Target, an HRDC domain-containing protein from bacteria: MLSGTGSSGHAPKASSRASAPEAVLDAAALALFERLRAHRMQVASREGVPPYVVASDRSLRDLALLRPRNRDQLLLAHGIGPAKADKYGAGLLEVIAAAG
Starting binder, a 94-residue minibinder: SRRIRRRLRRLKRQFLRLRRAIKREGLDTRLARKHLRAMTKLIARAERSRDVDEMENIADILEEGVRALRYLLRRHRAGLGDEGVENAADYAAA

## The site

Everything here is computed: the structures are predicted, and the verdicts on binding come from scoring their interfaces, not from measurement.

The binder meets the target mainly through three helices. On helix 2, Lys34 packs against the target's Gly48, Val49 and Pro50. One residue along, His35 packs on Pro50 and Tyr52 and also hydrogen-bonds to Tyr52, while Ala38 sits against Pro50. On helix 3, Asn57 lies on Gly79, Asp60 forms a salt bridge with Arg58 and a hydrogen bond to His78, and Ile61 rests on Tyr52. Glu64, on the same helix, touches Tyr52, Ser56 and Asp57; its side chain hydrogen-bonds to the backbone of Asp57, although the two acidic groups lie close together. On helix 4, Asn87 packs on Met41.

So the target offers a greasy, aromatic patch around Pro50 and Tyr52, with charged residues around it. Each trial makes one replacement in the incumbent, the best design so far. A replacement is carried forward only if the prediction favors it.

## Trial 1: H35D

For this binder, H35D is predicted to hinder binding, by a plain margin, so His35 stays. In the incumbent, His35 both packs on the target's Pro50 and Tyr52 and hydrogen-bonds to Tyr52. Asp35 keeps the hydrogen bond but loses the packing, and a new contact between the binder's Ala89 and Tyr52 does not make up for it. Probably the small, charged side chain covers this greasy patch poorly.

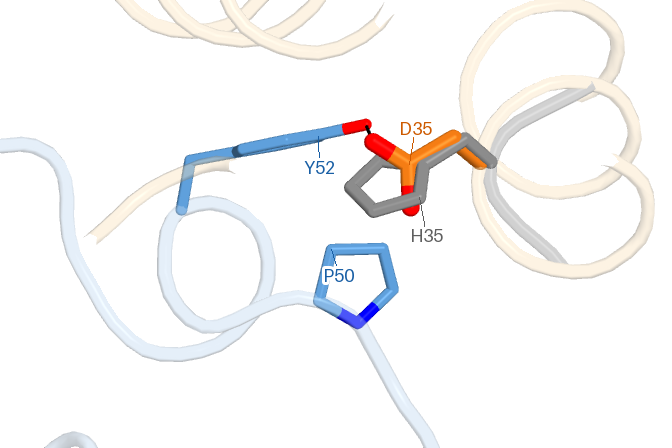
H35D beside the target's Pro50 and Tyr52, with the old side chain in gray, the new one in orange and the target's residues in blue. Only one of the repeated predictions is pictured each time, with dashes for its possible hydrogen bonds; the text follows the consensus of the predictions, so the two can differ.

## Trial 2: H35M

The mutant H35M is classed as affinity-reducing by the prediction, and the drop is large. The incumbent keeps His35. Methionine is greasy enough for Pro50 and Tyr52, but the model places this variant without confidence, so its contacts cannot be read. One plausible factor is that methionine's side chain cannot replace histidine's hydrogen bond to Tyr52.

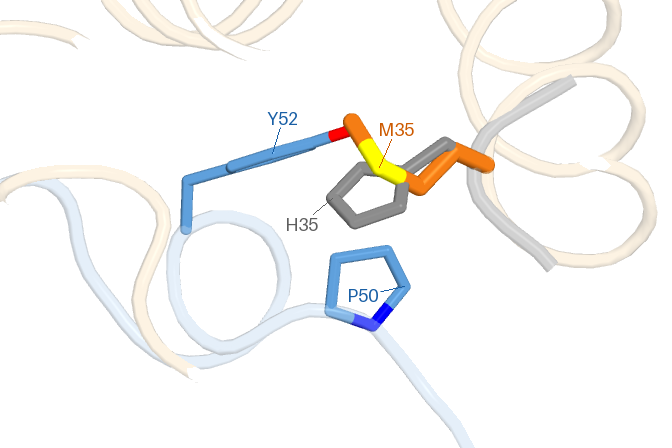
H35M laid onto the earlier design's pose, near the target's Pro50 and Tyr52.

## Trial 3: N87E

It seems that the N87E variant binds the target more strongly than the incumbent, by a plain predicted margin. Glu87 is carried forward. Asn87 packed on the target's Met41, whereas Glu87 hardly meets it. The new contacts come from a neighbor on helix 4: the binder's Asp90 now forms a salt bridge with Arg40 and packs on Met41 and Pro51. Added negative charge may suit a surface that carries Arg37 and Arg40, though Glu87 itself makes no salt bridge in the model.

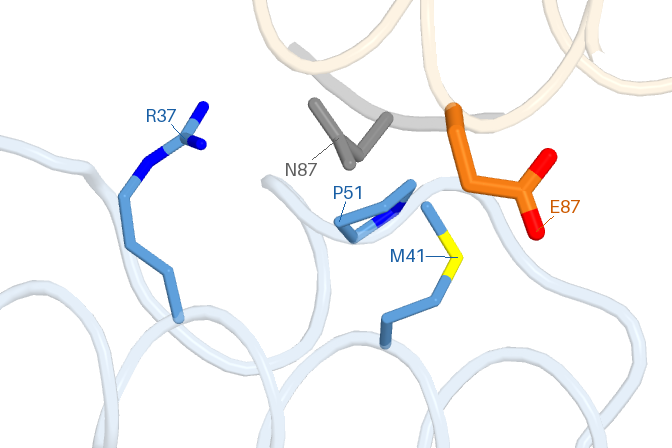
N87E, with the target's Arg37, Met41 and Pro51.

## Trial 4: N57D

The N57D substitution is predicted to reduce affinity for the target, by a plain margin, and Asn57 remains. Both side chains pack on the target's Gly79, and Asp57 even adds a salt bridge with Lys84. On paper that looks like a gain, so these contacts do not explain the loss. The lesson is a cautious one: an extra salt bridge does not guarantee a better prediction.

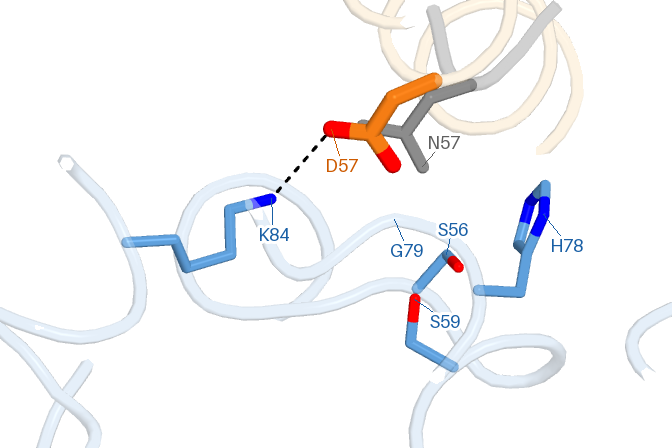
N57D, with the target's Ser56, Ser59, His78, Gly79 and Lys84.

## Trial 5: E64M

For this binder, E64M is predicted to hinder binding badly, so the incumbent keeps Glu64. That residue packs on the target's Tyr52, Ser56 and Asp57, and its side chain hydrogen-bonds to Asp57's backbone. The model does not settle on a reliable placement for the methionine variant, which leaves no new contacts to compare. Methionine could still cover Tyr52, but it has no carboxylate to hold that backbone, which may be what matters.

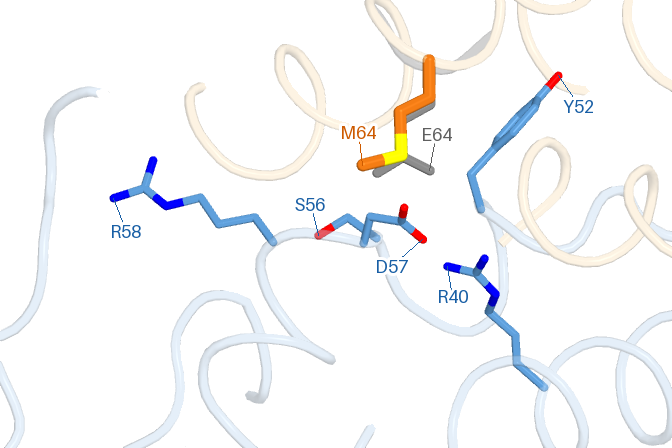
E64M laid onto the earlier design's pose, with the target's Arg40, Tyr52, Ser56, Asp57 and Arg58.

## Trial 6: H35Q

The prediction classes mutant H35Q as strongly affinity-reducing, and His35 stays in place. Glutamine is polar and can hydrogen-bond, as histidine does with the target's Tyr52, but it has no aromatic ring to lay against Pro50 and Tyr52. That missing ring may be the problem. The pose is too uncertain to show which contacts, if any, survive.

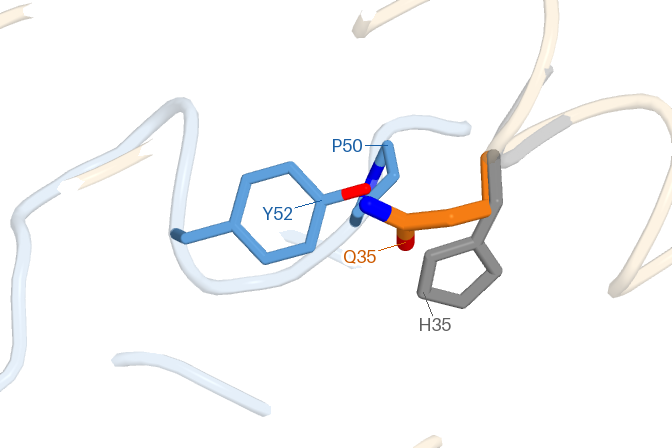
H35Q laid onto the earlier design's pose, near the target's Pro50 and Tyr52.

## Trial 7: E64V

It seems that the E64V variant binds the target far less strongly than the incumbent, as predicted, and Glu64 is retained. Val64 still packs on the target's Tyr52, but the contacts with Ser56 and Asp57 are gone, including the hydrogen bond. The whole pose shifts as well: the binder's Asp60 loses its salt bridge with Arg58, and Asp90 loses its packing on Met41. A short, greasy side chain probably cannot do the anchoring work of a carboxylate.

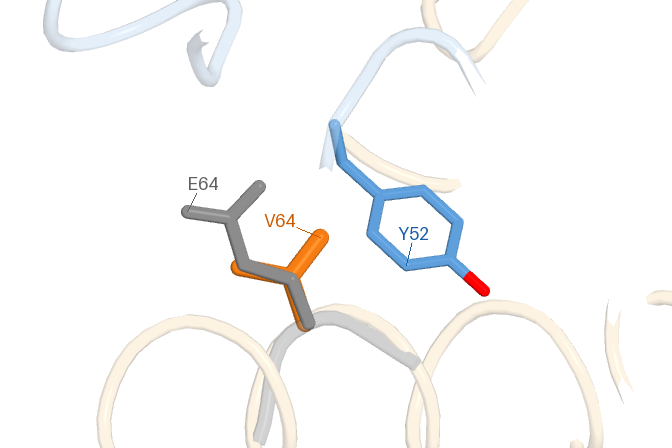
E64V beside the target's Tyr52, with the old binder laid onto the new pose.

## Trial 8: E87P

The E87P substitution is predicted to reduce affinity for the target by a large margin, so Glu87 stays. Neither side chain does much with the target's Met41; the change is in the surroundings. The pose shifts, and the binder's Asp90 loses its salt bridges with Arg37 and Arg40 along with its packing on Met41. A new hydrogen bond from Ala88's backbone to Arg37 is small compensation. Proline tends to disrupt helices, which may be why its neighbors move.

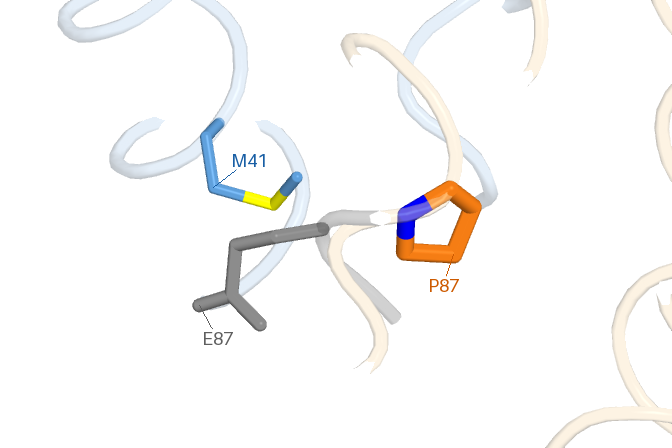
E87P beside the target's Met41, with the old binder laid onto the new pose.

## Trial 9: E64F

For this binder, E64F is predicted to hinder binding, again by a large margin, and the incumbent is unchanged. Phenylalanine might look like a natural partner for the target's Tyr52, ring against ring. But it is bulky and cannot make the hydrogen bond that Glu64 gives to Asp57's backbone. The model offers no trustworthy pose, so the reason remains a guess.

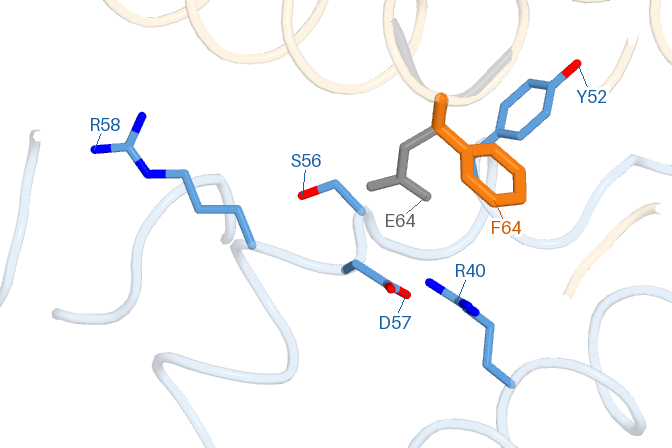
E64F laid onto the earlier design's pose, with the target's Arg40, Tyr52, Ser56, Asp57 and Arg58.

## Trial 10: H35D

This is the replacement from Trial 1, now made in an incumbent that carries Glu87. The mutant H35D is again classed as affinity-reducing by the prediction, this time by a large margin, and His35 stays. As before, Asp35 keeps the hydrogen bond to the target's Tyr52 and loses the packing on Pro50 and Tyr52. Here the binder's Asp90 also loses its salt bridge with Arg40 and its packing on Met41, which may account for the larger drop.

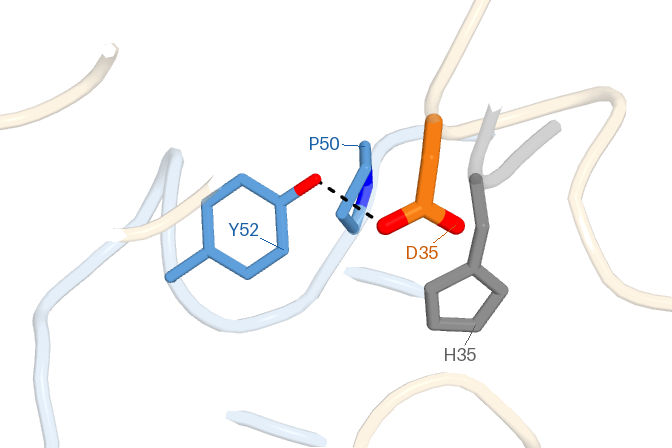
H35D in the design carrying Glu87, with the target's Pro50 and Tyr52.

## Trial 11: D90E

It seems that the D90E variant binds the target less strongly than the incumbent, by a plain predicted margin, and Asp90 is kept. Yet Glu90 retains every listed contact: the backbone hydrogen bond to Arg37, the salt bridges with Arg37 and Arg40, and the packing on Met41 and Pro51. It even adds packing on Arg37. The contacts therefore do not explain the result; perhaps the longer side chain simply fits less comfortably.

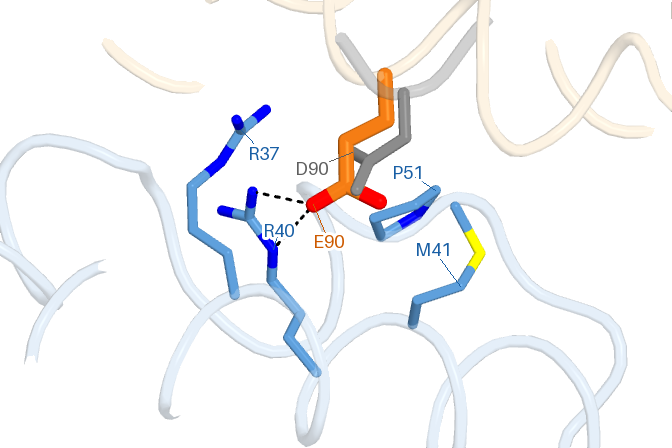
D90E, with the target's Arg37, Arg40, Met41 and Pro51.

## Trial 12: E64L

The E64L substitution is predicted to reduce affinity for the target sharply, so Glu64 stays. Leu64 packs on the target's Tyr52, and the binder's Ala68 joins it there. Against that, the contacts with Ser56 and Asp57 disappear, as do Asp60's salt bridge with Arg58 and Asp90's packing on Met41. More greasy contact with Tyr52 does not seem to pay for the lost polar ones.

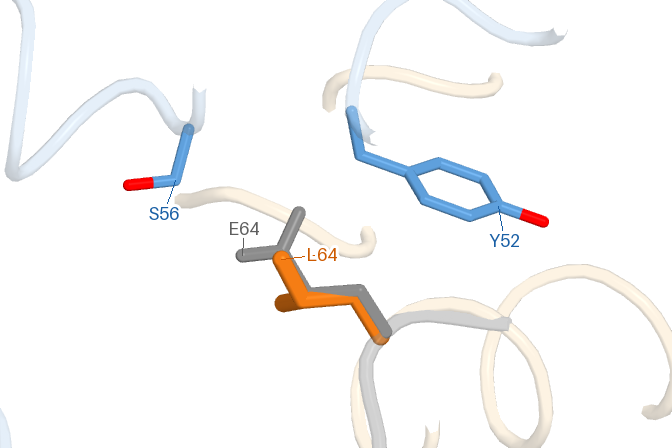
E64L, with the target's Tyr52 and Ser56 and the old binder laid onto the new pose.

## Trial 13: A38K

For this binder, A38K is predicted to hinder binding by a large margin, and Ala38 remains. Alanine is small and sits directly against the target's Pro50. Lysine is long and positively charged, and probably too large for so close a contact. The predicted placement is unreliable, so nothing can be said about where the new side chain goes.

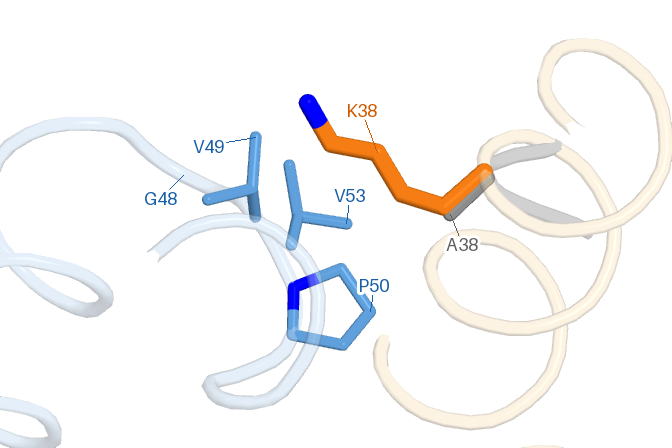
A38K laid onto the earlier design's pose, with the target's Gly48, Val49, Pro50 and Val53.

## Trial 14: H35L

The mutant H35L is classed by the prediction as affinity-reducing, with a large drop, and the incumbent holds on to His35. Leucine is greasy, as the patch at the target's Pro50 and Tyr52 might seem to ask, but it offers neither a ring nor a side-chain hydrogen bond to Tyr52. That may be why it fails to replace histidine, although without a dependable pose the contacts cannot confirm it.

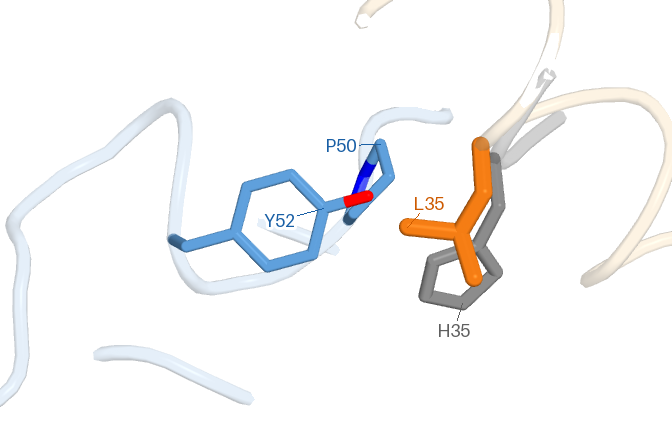
H35L laid onto the earlier design's pose, near the target's Pro50 and Tyr52.

## Trial 15: A94K

It seems that the A94K variant binds the target about as strongly as the incumbent, according to the prediction. With no advantage shown, it is not carried forward. Ala94, at the binder's tail, scarcely meets the target's Arg37 and Asp57. Lys94 packs on Phe33 and Arg37 and forms a salt bridge with Glu34, but it also brings its positive charge close to Arg37. The attraction and the repulsion may roughly cancel.

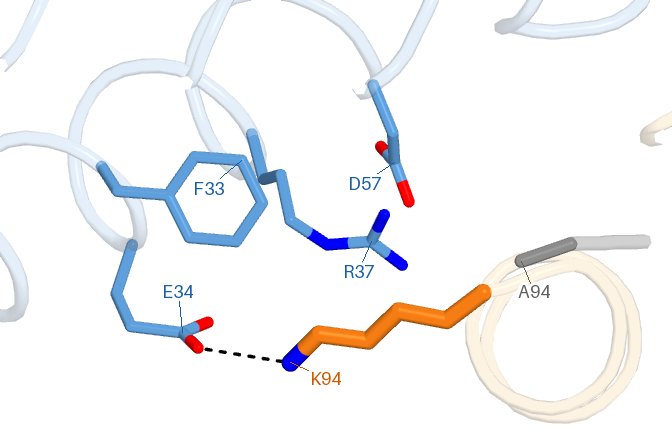
A94K, with the target's Phe33, Glu34, Arg37 and Asp57.

## Trial 16: E64A

The E64A substitution is predicted to reduce affinity for the target by a large margin, and Glu64 stays. Alanine trims the side chain to a stub that still packs on the target's Tyr52 but no longer reaches Ser56 or Asp57. The nearby like charge of Asp57 is relieved too, with no visible benefit. The hydrogen bond to Asp57's backbone is probably worth more than that repulsion costs.

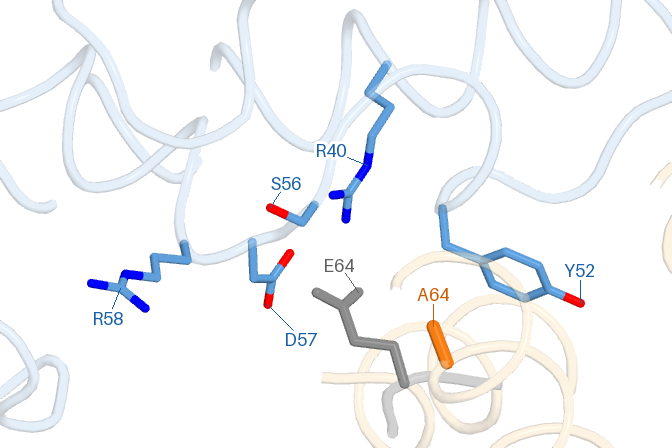
E64A, with the target's Arg40, Tyr52, Ser56, Asp57 and Arg58.

## Trial 17: I61M

For this binder, I61M is predicted to help binding, by a plain margin, and Met61 is carried forward. Ile61 packs on the target's Tyr52 alone; Met61 keeps that contact and adds Val53. The binder's Leu42, on helix 2, now packs on Tyr52 as well. Methionine's longer, flexible and still greasy side chain probably covers more of this patch.

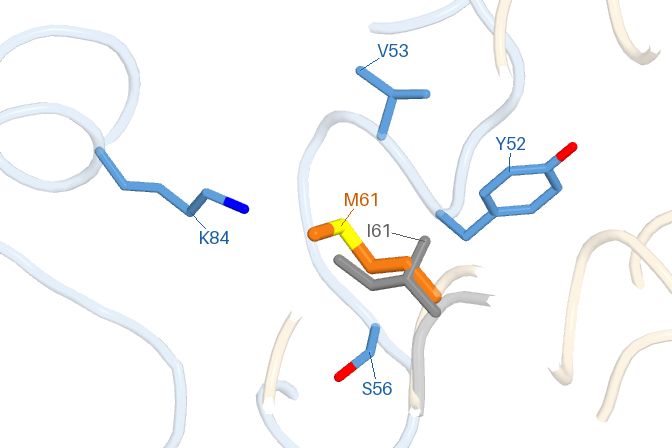
I61M, with the target's Tyr52, Val53, Ser56 and Lys84.

## The best design

The best design overall is the start with N87E/I61M, and it is predicted to bind far better than the start.

Final binder: SRRIRRRLRRLKRQFLRLRRAIKREGLDTRLARKHLRAMTKLIARAERSRDVDEMENIADMLEEGVRALRYLLRRHRAGLGDEGVEEAADYAAA

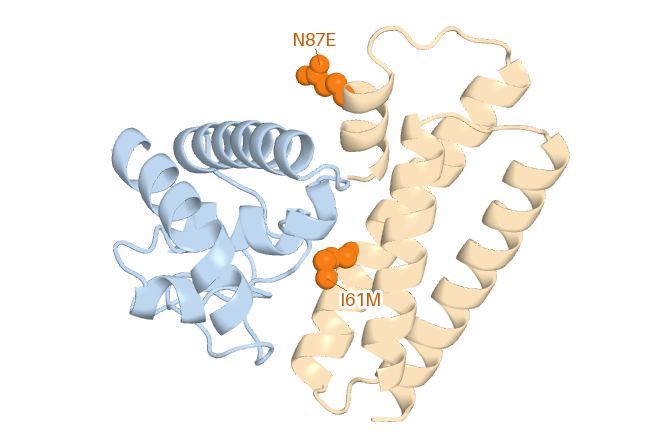
The whole final complex, with the target in pale blue, the binder in pale orange and the side chains that differ from the start as orange spheres.

## What this target wants from a binder

The predictions favor a binder that covers the target's Pro50 and Tyr52 closely and places acidic groups where they can hold its polar edges.

At position 35, they favor histidine, which combines a ring with a hydrogen bond to Tyr52. Aspartate, glutamine, methionine and leucine each lack at least the ring, and all are predicted to be worse. At 38, small alanine suits the contact with Pro50, and the one larger, charged replacement fares badly. At 61, a long, greasy side chain is favored: methionine beats isoleucine.

Position 64 wants glutamate. Methionine, valine, phenylalanine, leucine and alanine all remove the carboxylate, and all are predicted to cost a great deal. A greasy contact with Tyr52 is no substitute there.

On helix 4, acidic residues suit the side facing Arg37 and Arg40. Glutamate at 87 is favored over asparagine and proline, perhaps through its effect on Asp90. At 90, aspartate is preferred to glutamate, for reasons the contacts do not show. Position 57 favors asparagine over aspartate, despite the latter's salt bridge with Lys84, and position 94 seems tolerant of lysine.

What to avoid, then, is trading away a polar anchor for more grease, placing bulk or charge against Pro50, and counting salt bridges as if each were a sure gain.